A nanobody against a copper amine oxidase-like protein from Lentisphaera

A tyrosine sits on a strand in the middle of this site, with a lysine and an arginine nearby and hydrophobic helix residues alongside. It belongs to our target, a copper amine oxidase-like N-terminal domain-containing protein from Lentisphaera. Every structure and binding outcome here comes from computation, and nothing is measured.

The target sequence: MRKNILIFALLSALSFSCINTPANLKNEEGQYVARNGKVIVHLDKQATDLFYPSLKYLADDLGAQITYSSKTKLAMQGKLDKGYEVSIELEQKLKSVCEVRVYSSRHKKPNDILSNQVISELLPLLQ

The starting nanobody: QVQLVESGGGLVQAGGSLRLSCAASRSDFIIFTMGWYRQAPGKQRELVADIDINGNTNYADSVKGRFTIARDNAKNTAYLQMNSLKPEDTAVYYCNALILAGSFVNLWGQGTQVTVSS

Here is the predicted structure of the unmutated complex.
């Protein structure tokens, strides 16, 4: 019963969000906020468990040509038509918290809209 | 199914202008890039201009300064203003749209003939 209080106390005290909890920014419509092409979200998951589901999404669902993947670095990149690229990085921040980072670009310019769409499609597959 | 509805084109004298339009028939999907490719007889289809959802444009070198692409995201429509037309601009112009429908998918219009006479 009290074991969830440590997580609850960290989440219920806004001062703790400044210590180790990166902000998951959402707009008024409940969508994650992309900035400079990047969306960062946190999941109560193990990053190593998310690697292959993320890679499968990038290759099979989004249809990207995988140009880089590393299970050791927990990172992947794919190219899409017309100069679009998507990168996904996974990082274990805490024992129970995985950070998922999506970056998208077109012709080396950040693309917030693609990153928002990618994260909205990816996250349901990771939960 | 999304279809591209093209308009504009035709015969024009060198130095003249034409304006092409391309509208997506539905708005069920995000249209990430809209643009035109052209193909002259005996040549490969080449990019003329495109514009992404953020308004970033790309032009073929041969049309820079003469052609302007624009898009109205609310209408899912792109426009190609073609000024100072030359006989070498003669080609079939194909509208293209890149949508996300599960995956990235290219849609193509039926093509519009542009003929520039000297």
């Amino acid at each position: 019963m009290r074991k969830n209080i440590l997580i609850f106390a960290l989440l219920s005290a806004l001062s703790f969000s400044c210590i180790n909890t990166p902000a998951n920014l959402k707009n008024e419509e409940g969508q994650y906020v992309a900035r400079n092409g990047k969306v960062i979200v946190h999941l109560d998951k193990q990053a190593t468990d998310l690697f292959y589901p993320s890679l499968k999404y990038l290759a099979d669902d989004l249809g990207a040509q995988i140009t880089y993947s590393s299970k050791t670095k927990l990172a992947m990149q794919g190219k899409l038509d017309k100069g679009y690229e998507v990168s996904i990085e996974l990082e274990q921040k805490l024992k129970s918290v995985c950070e998922v980072r999506v970056y998208s670009s077109r012709h080396k310019k950040p693309n917030d809209i693609l990153s928002n769409q990618v994260i909205s499609e990816l996250l349901p597959l990771l939960q | 199914q999304v279809q591209l509805v093209e308009s504009g084109g035709g015969l024009v004298q060198a130095g003249g202008s034409l304006r092409l339009s391309c509208a997506a028939s539905r708005s069920d999907f995000i249209i990430f890039t809209m643009g035109w490719y052209r193909q002259a007889p005996g040549k490969q289809r080449e990019l003329v201009a495109d514009i992404d959802i953020n308004g970033n444009t790309n032009y073929a070198d041969s049309v820079k300064g003469r052609f302007t692409i624009a898009r109205d995201n609310a209408k899912n429509t792109a426009y190609l203003q073609m000024n100072s037309l030359k006989p070498e601009d003669t080609a079939v112009y194909y509208c293209n749209a890149l949508i996300l429908a599960g995956s990235f998918v290219n849609l193509w219009g039926q093509g519009t003939q542009v003929t520039v006479s000297s």

Residues are numbered sequentially along each chain, without an antibody numbering scheme. The tyrosine is the target's Tyr84, and its charged neighbours are Lys82 and Arg106. Each step alters the binder's working design, meaning the best so far, and only improvements are carried forward.

Is N54S+F104Y predicted to bind at least as well as the starting design? No, it falls far short, with no reliable pose. The binder's Asn54 in CDR2 only grazes the target, while Phe104 in CDR3 rests against the target's Leu80, Tyr84 and Leu114. A hydroxyl may be unwelcome in that greasy patch, but the substitutions are not tested separately.

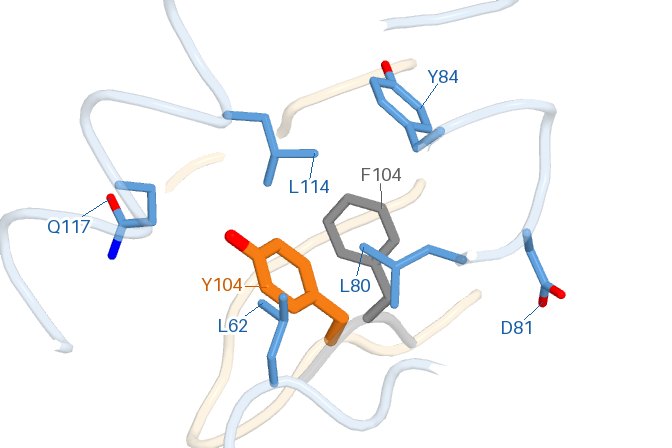
F104Y near the target's Leu80, Tyr84 and Leu114, with the old side chain gray, the new one orange and target residues blue. Throughout, dashed lines are the polar contacts of just the one model drawn; only those that persist from model to model count as bonds in the text.

Is L98E a worse binder in the prediction? Yes, much worse, and its placement is uncertain. Leu98 in CDR3 lies against the target's Asp81, Lys82 and Tyr84. Glutamate probably gives up hydrophobic packing while bringing a negative charge close to Asp81.

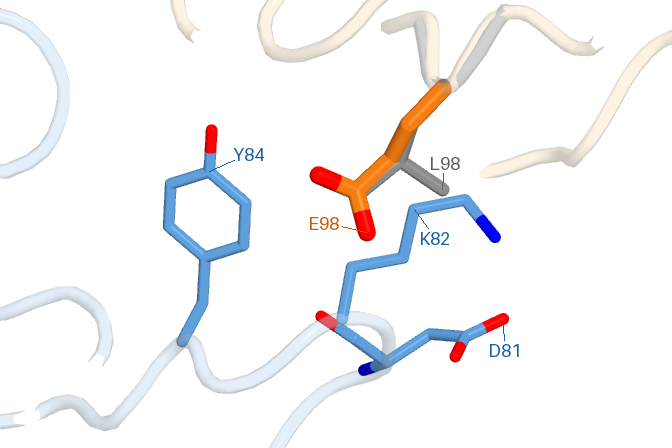
L98E laid onto the earlier pose, beside the target's Asp81, Lys82 and Tyr84.

Is predicted binding gained or reduced with D50Y? Sharply reduced, with no convincing complex. Asp50 in CDR2 forms a salt bridge with the target's Arg106, and a bulky, neutral tyrosine cannot supply that charge pairing.

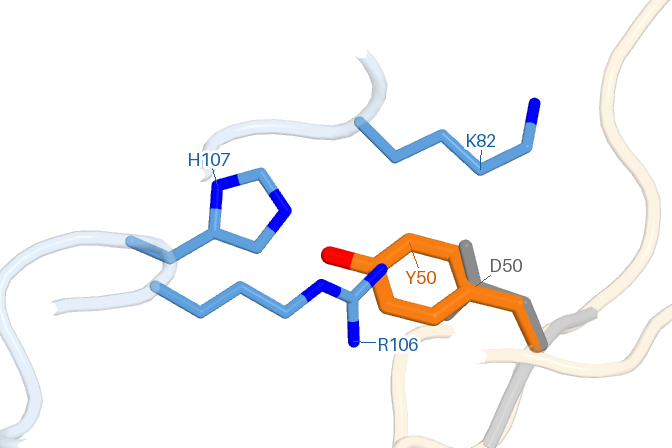
D50Y laid onto the earlier pose, with the target's Lys82, Arg106 and His107.

Does F32Y+D50S match the working design in the model? No, it is far behind and has no dependable pose. Phe32 in CDR1 contacts the target's Tyr84, Ile113 and Leu114, and its backbone hydrogen-bonds to Tyr84. The variant adds a hydroxyl there and removes Asp50's charge, and either could be responsible.

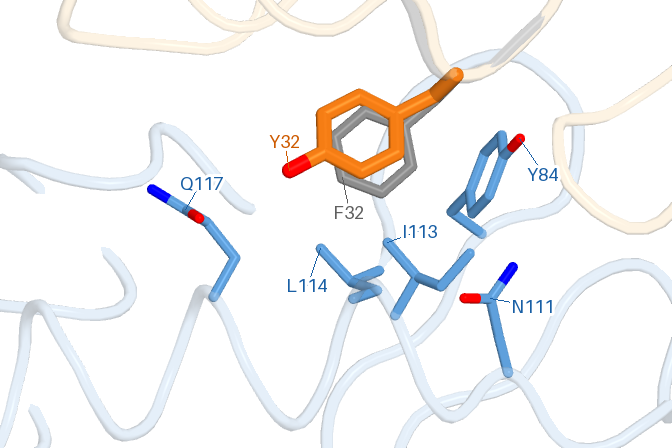
F32Y laid onto the earlier pose, near the target's Tyr84, Ile113 and Leu114.

Does D52P weaken computed binding? Yes, greatly, leaving the pose unresolved. Asp52 in CDR2 both leans on the target's Arg106 and forms a salt bridge with it. Proline removes the charge and may also distort the loop.

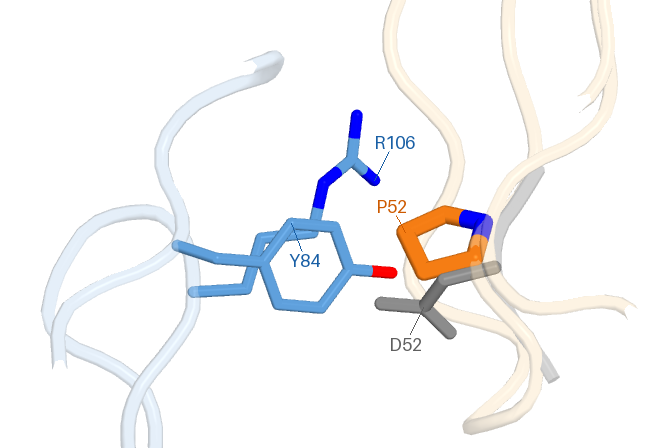
D52P laid onto the earlier pose, with the target's Tyr84 and Arg106.

Does expected binding rise or fall with F32M? It rises, and this becomes the working design. Met32 keeps phenylalanine's backbone hydrogen bond to the target's Tyr84 and its packing against Tyr84, Ile113 and Leu114. These unchanged contacts do not explain the gain, though a flexible chain may fit the surface more comfortably than a rigid ring.

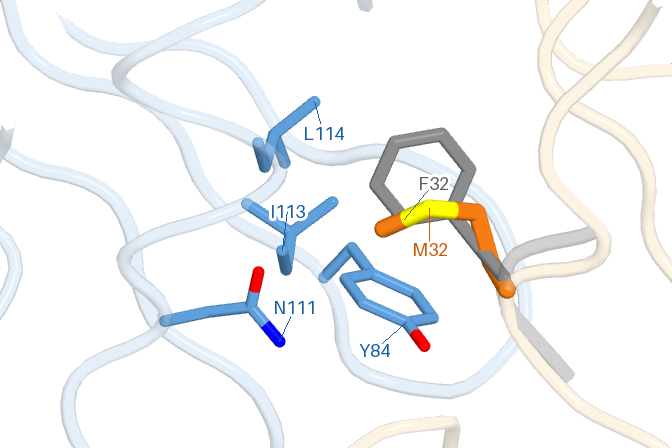
F32M among the target's Tyr84, Asn111, Ile113 and Leu114.

Can D50S+F104A hold the working design's predicted level? No, it drops far below, without a trustworthy pose. Serine gives up the salt bridge to the target's Arg106, and alanine removes the ring that covers Leu80, Tyr84 and Leu114. Both losses look costly, but their shares are unknown.

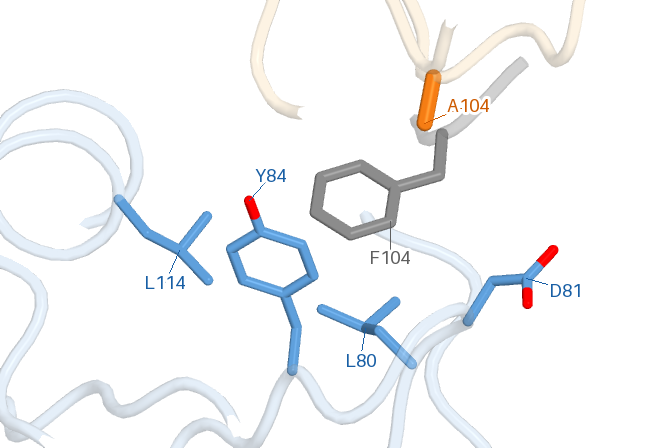
F104A laid onto the earlier pose, facing the target's Leu80, Tyr84 and Leu114.

Is N58Y modelled as a weaker binder? Yes, far weaker. Asn58 in CDR2 just brushes the target's His107, whereas tyrosine packs against it. The added contact does not account for the decline, and it shows that touching more of the target need not help.

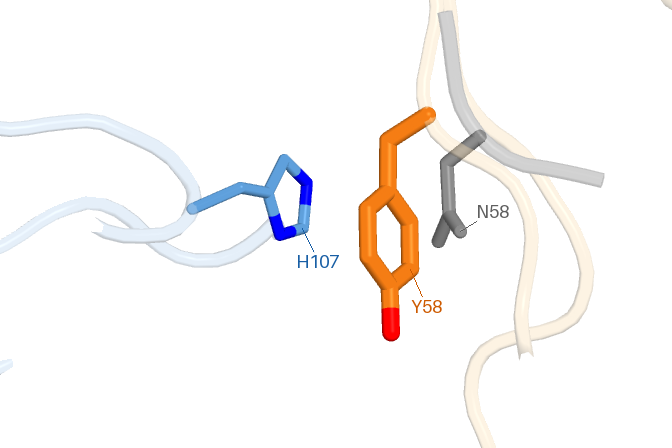
N58Y next to the target's His107.

Does L98F add to predicted binding or take from it? It takes a great deal, and no clear pose emerges. In the working design, Leu98 sits against the target's Lys82 and Tyr84. Phenylalanine is also hydrophobic, so size or shape probably matters here as well.

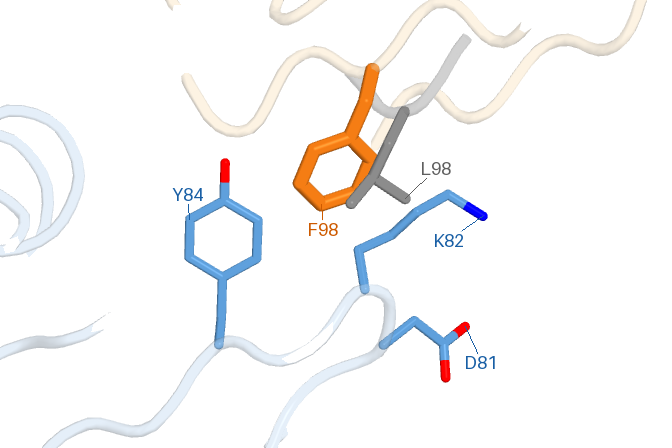
L98F beside the target's Asp81, Lys82 and Tyr84.

Is D50E expected to be at least as good as the working design? No, it falls short. Glutamate keeps the salt bridge to the target's Arg106, and the binder's Leu98 picks up contact with Asp81. Retaining the charge seems to soften the loss relative to tyrosine, but aspartate's shorter reach apparently fits better.

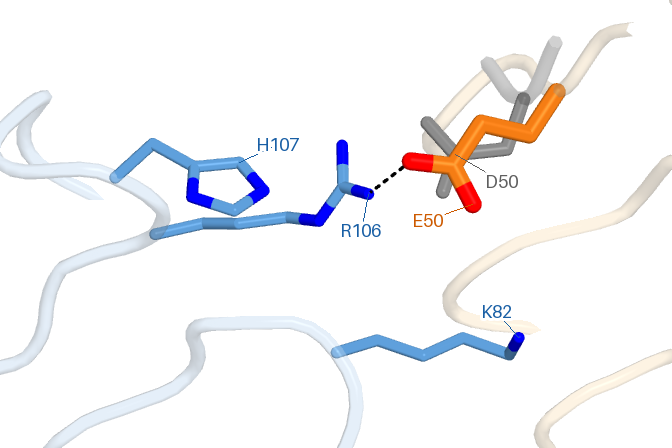
D50E with the target's Lys82, Arg106 and His107.

Is M32L+V105Q computed to bind less well? Yes, by a wide margin. Leu32 keeps the backbone hydrogen bond and packing with the target's Tyr84 but loses Ile113 and Leu114. Position 105 in CDR3 has no stable target contact before or after. Elsewhere, the binder's Ile30 gains contact with Gln117, while its Ser103 leaves Leu62.

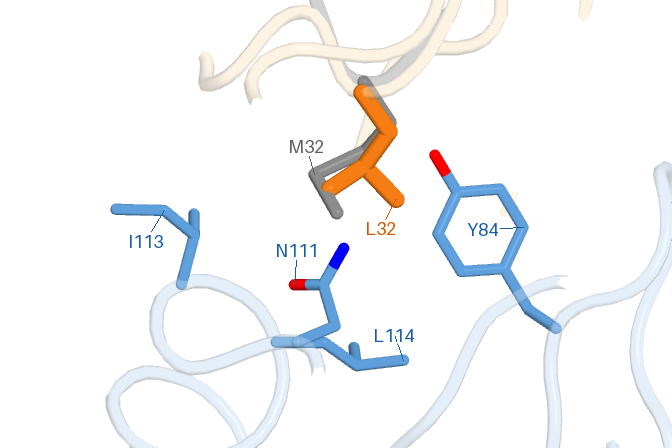
M32L with the target's Tyr84, Asn111, Ile113 and Leu114.

Is modelled binding gained or reduced with D52S? Heavily reduced, with no credible pose. Serine lacks proline's backbone constraints yet also fares badly, which points to the lost salt bridge and packing with the target's Arg106 as the shared problem.

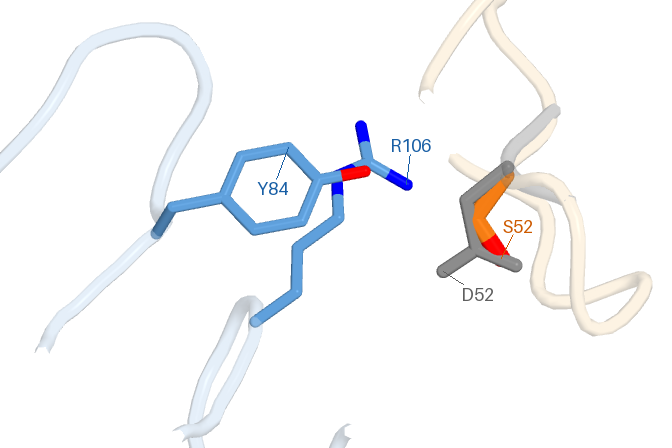
D52S laid onto the earlier pose, near the target's Tyr84 and Arg106.

Does M32L alone keep up with the working design in the prediction? No, it is worse. Leucine again holds the target's Tyr84 but misses Ile113 and Leu114, suggesting that its shorter, branched chain cannot span strand and helix. The loss is smaller than with M32L+V105Q, so V105Q probably adds an indirect cost.

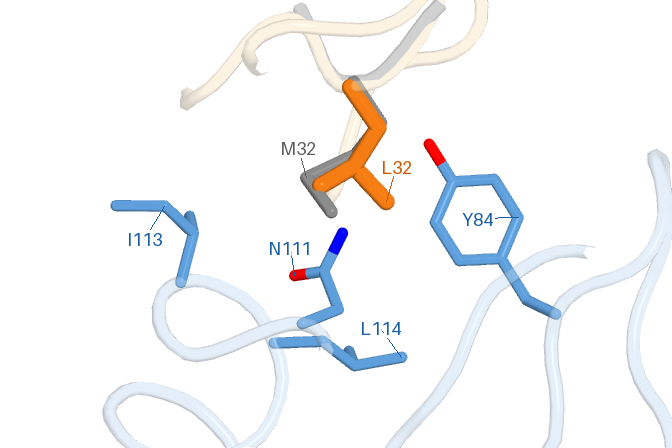
M32L on its own, near the target's Tyr84, Ile113 and Leu114.

Is L100E a poorer predicted binder? Yes, much poorer, and it cannot be placed reliably. Leu100 in CDR3 rests on the target's Gln117. Glutamate would put a charge near the hydrophobic Leu62 and Leu114, and it may be repelled by Glu121.

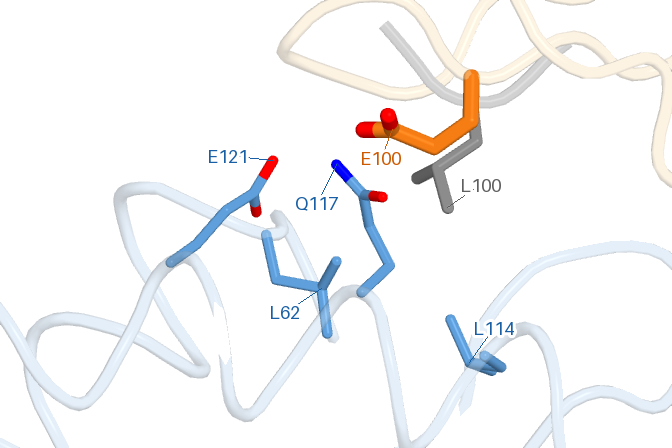
L100E laid onto the earlier pose, with the target's Leu62, Leu114, Gln117 and Glu121.

Which way does computed binding move with S103L+F104K? Steeply down, with no settled pose. In CDR3, Ser103 contacts the target's Leu62, and Phe104 covers Leu80, Tyr84 and Leu114. Burying lysine's charge there is a plausible cause, although the larger leucine could also crowd the loop.

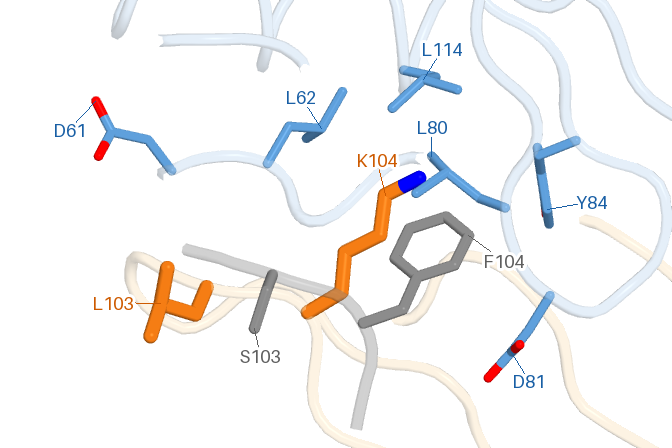
S103L+F104K with the target's Leu62, Leu80, Tyr84 and Leu114.

Does L98R reach the working design's expected binding? No, it misses by far, and its pose is doubtful. Arginine puts a long, positive side chain where leucine meets the target's Lys82 and Tyr84. With glutamate and phenylalanine also faring badly, this spot seems to need a compact hydrophobic group.

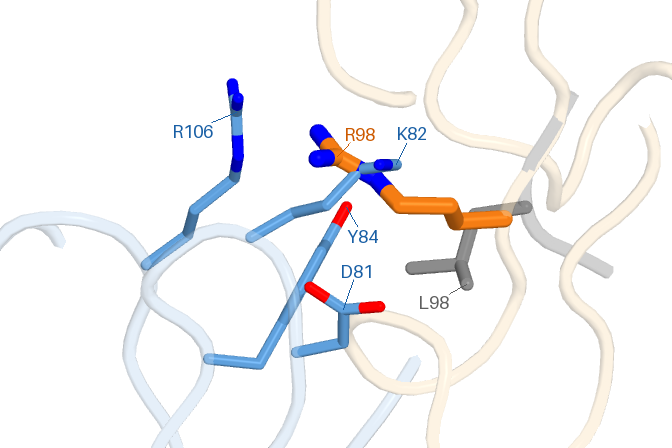
L98R laid onto the earlier pose, near the target's Asp81, Lys82, Tyr84 and Arg106.

Is L100F worse in the model? No, it is better, and it joins F32M in the working design. Where leucine contacts only the target's Gln117, phenylalanine also reaches Leu62, Leu114 and Glu121, and the binder's Ile30 now meets Gln117 too. The broad, uncharged ring likely fills space on this helical surface that leucine leaves open.

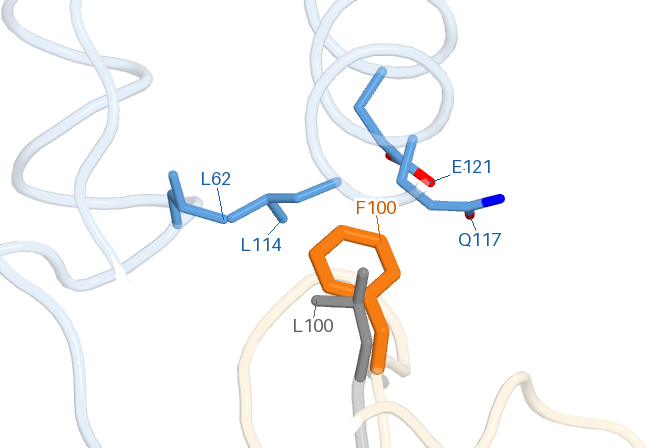
L100F among the target's Leu62, Leu114, Gln117 and Glu121.

Is predicted binding gained or reduced with N54T+N56V? Gained, and both CDR2 substitutions are kept. Thr54, like asparagine, only skims the target's Asn111 and Ile113, and it no longer brushes Pro110. Val56 preserves the backbone hydrogen bond to Arg106 and adds packing against Lys109, while the binder's Asn58 settles onto His107. Valine may suit the hydrocarbon stem of the lysine, but neither substitution can be credited alone.

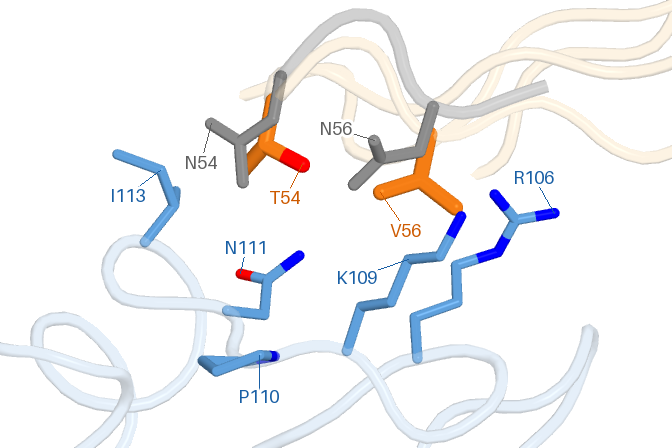
N54T+N56V with the target's Arg106, Lys109, Pro110, Asn111 and Ile113.

The best design overall carries F32M+N54T+N56V+L100F. It is predicted to bind far better than the start, with a confidently modelled interface.

Its sequence: QVQLVESGGGLVQAGGSLRLSCAASRSDFIIMTMGWYRQAPGKQRELVADIDITGVTNYADSVKGRFTIARDNAKNTAYLQMNSLKPEDTAVYYCNALIFAGSFVNLWGQGTQVTVSS

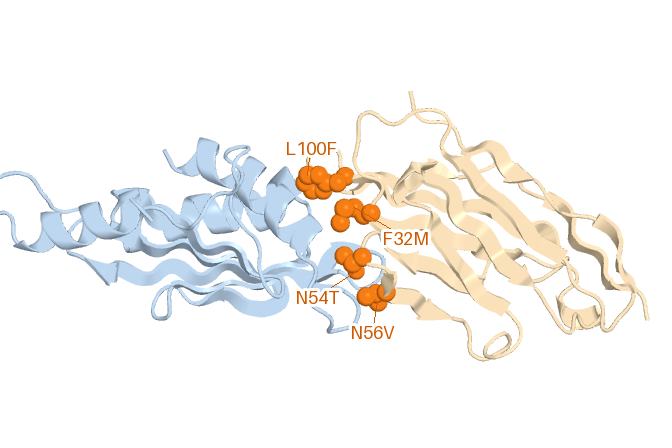
The final complex, with the target pale blue, the binder pale orange and side chains that differ from the start shown as orange spheres.

For this target, the predictions favor hydrophobic side chains of the right shape around Tyr84 and the neighbouring helices. On the binder, that means methionine at 32 to reach Ile113 and Leu114, leucine at 98 against Lys82 and Tyr84, and phenylalanine at 100 across Leu62, Leu114, Gln117 and Glu121. Phe104 also looks worth keeping, although it is only ever changed alongside another residue.

On the polar side, they favor aspartates at binder positions 50 and 52 to pair with the target's Arg106, with Thr54 and Val56 together nearby. The binder's Thr33, Tyr37, Asn96 and Asn106 supply hydrogen bonds along Asp81, Lys82 and Tyr84, though no step tests them. The predictions argue against removing either aspartate's charge, lengthening Asp50, placing glutamate at 98 or 100 or arginine at 98, putting leucine at 32, and adding the rings tried at 58 and 98.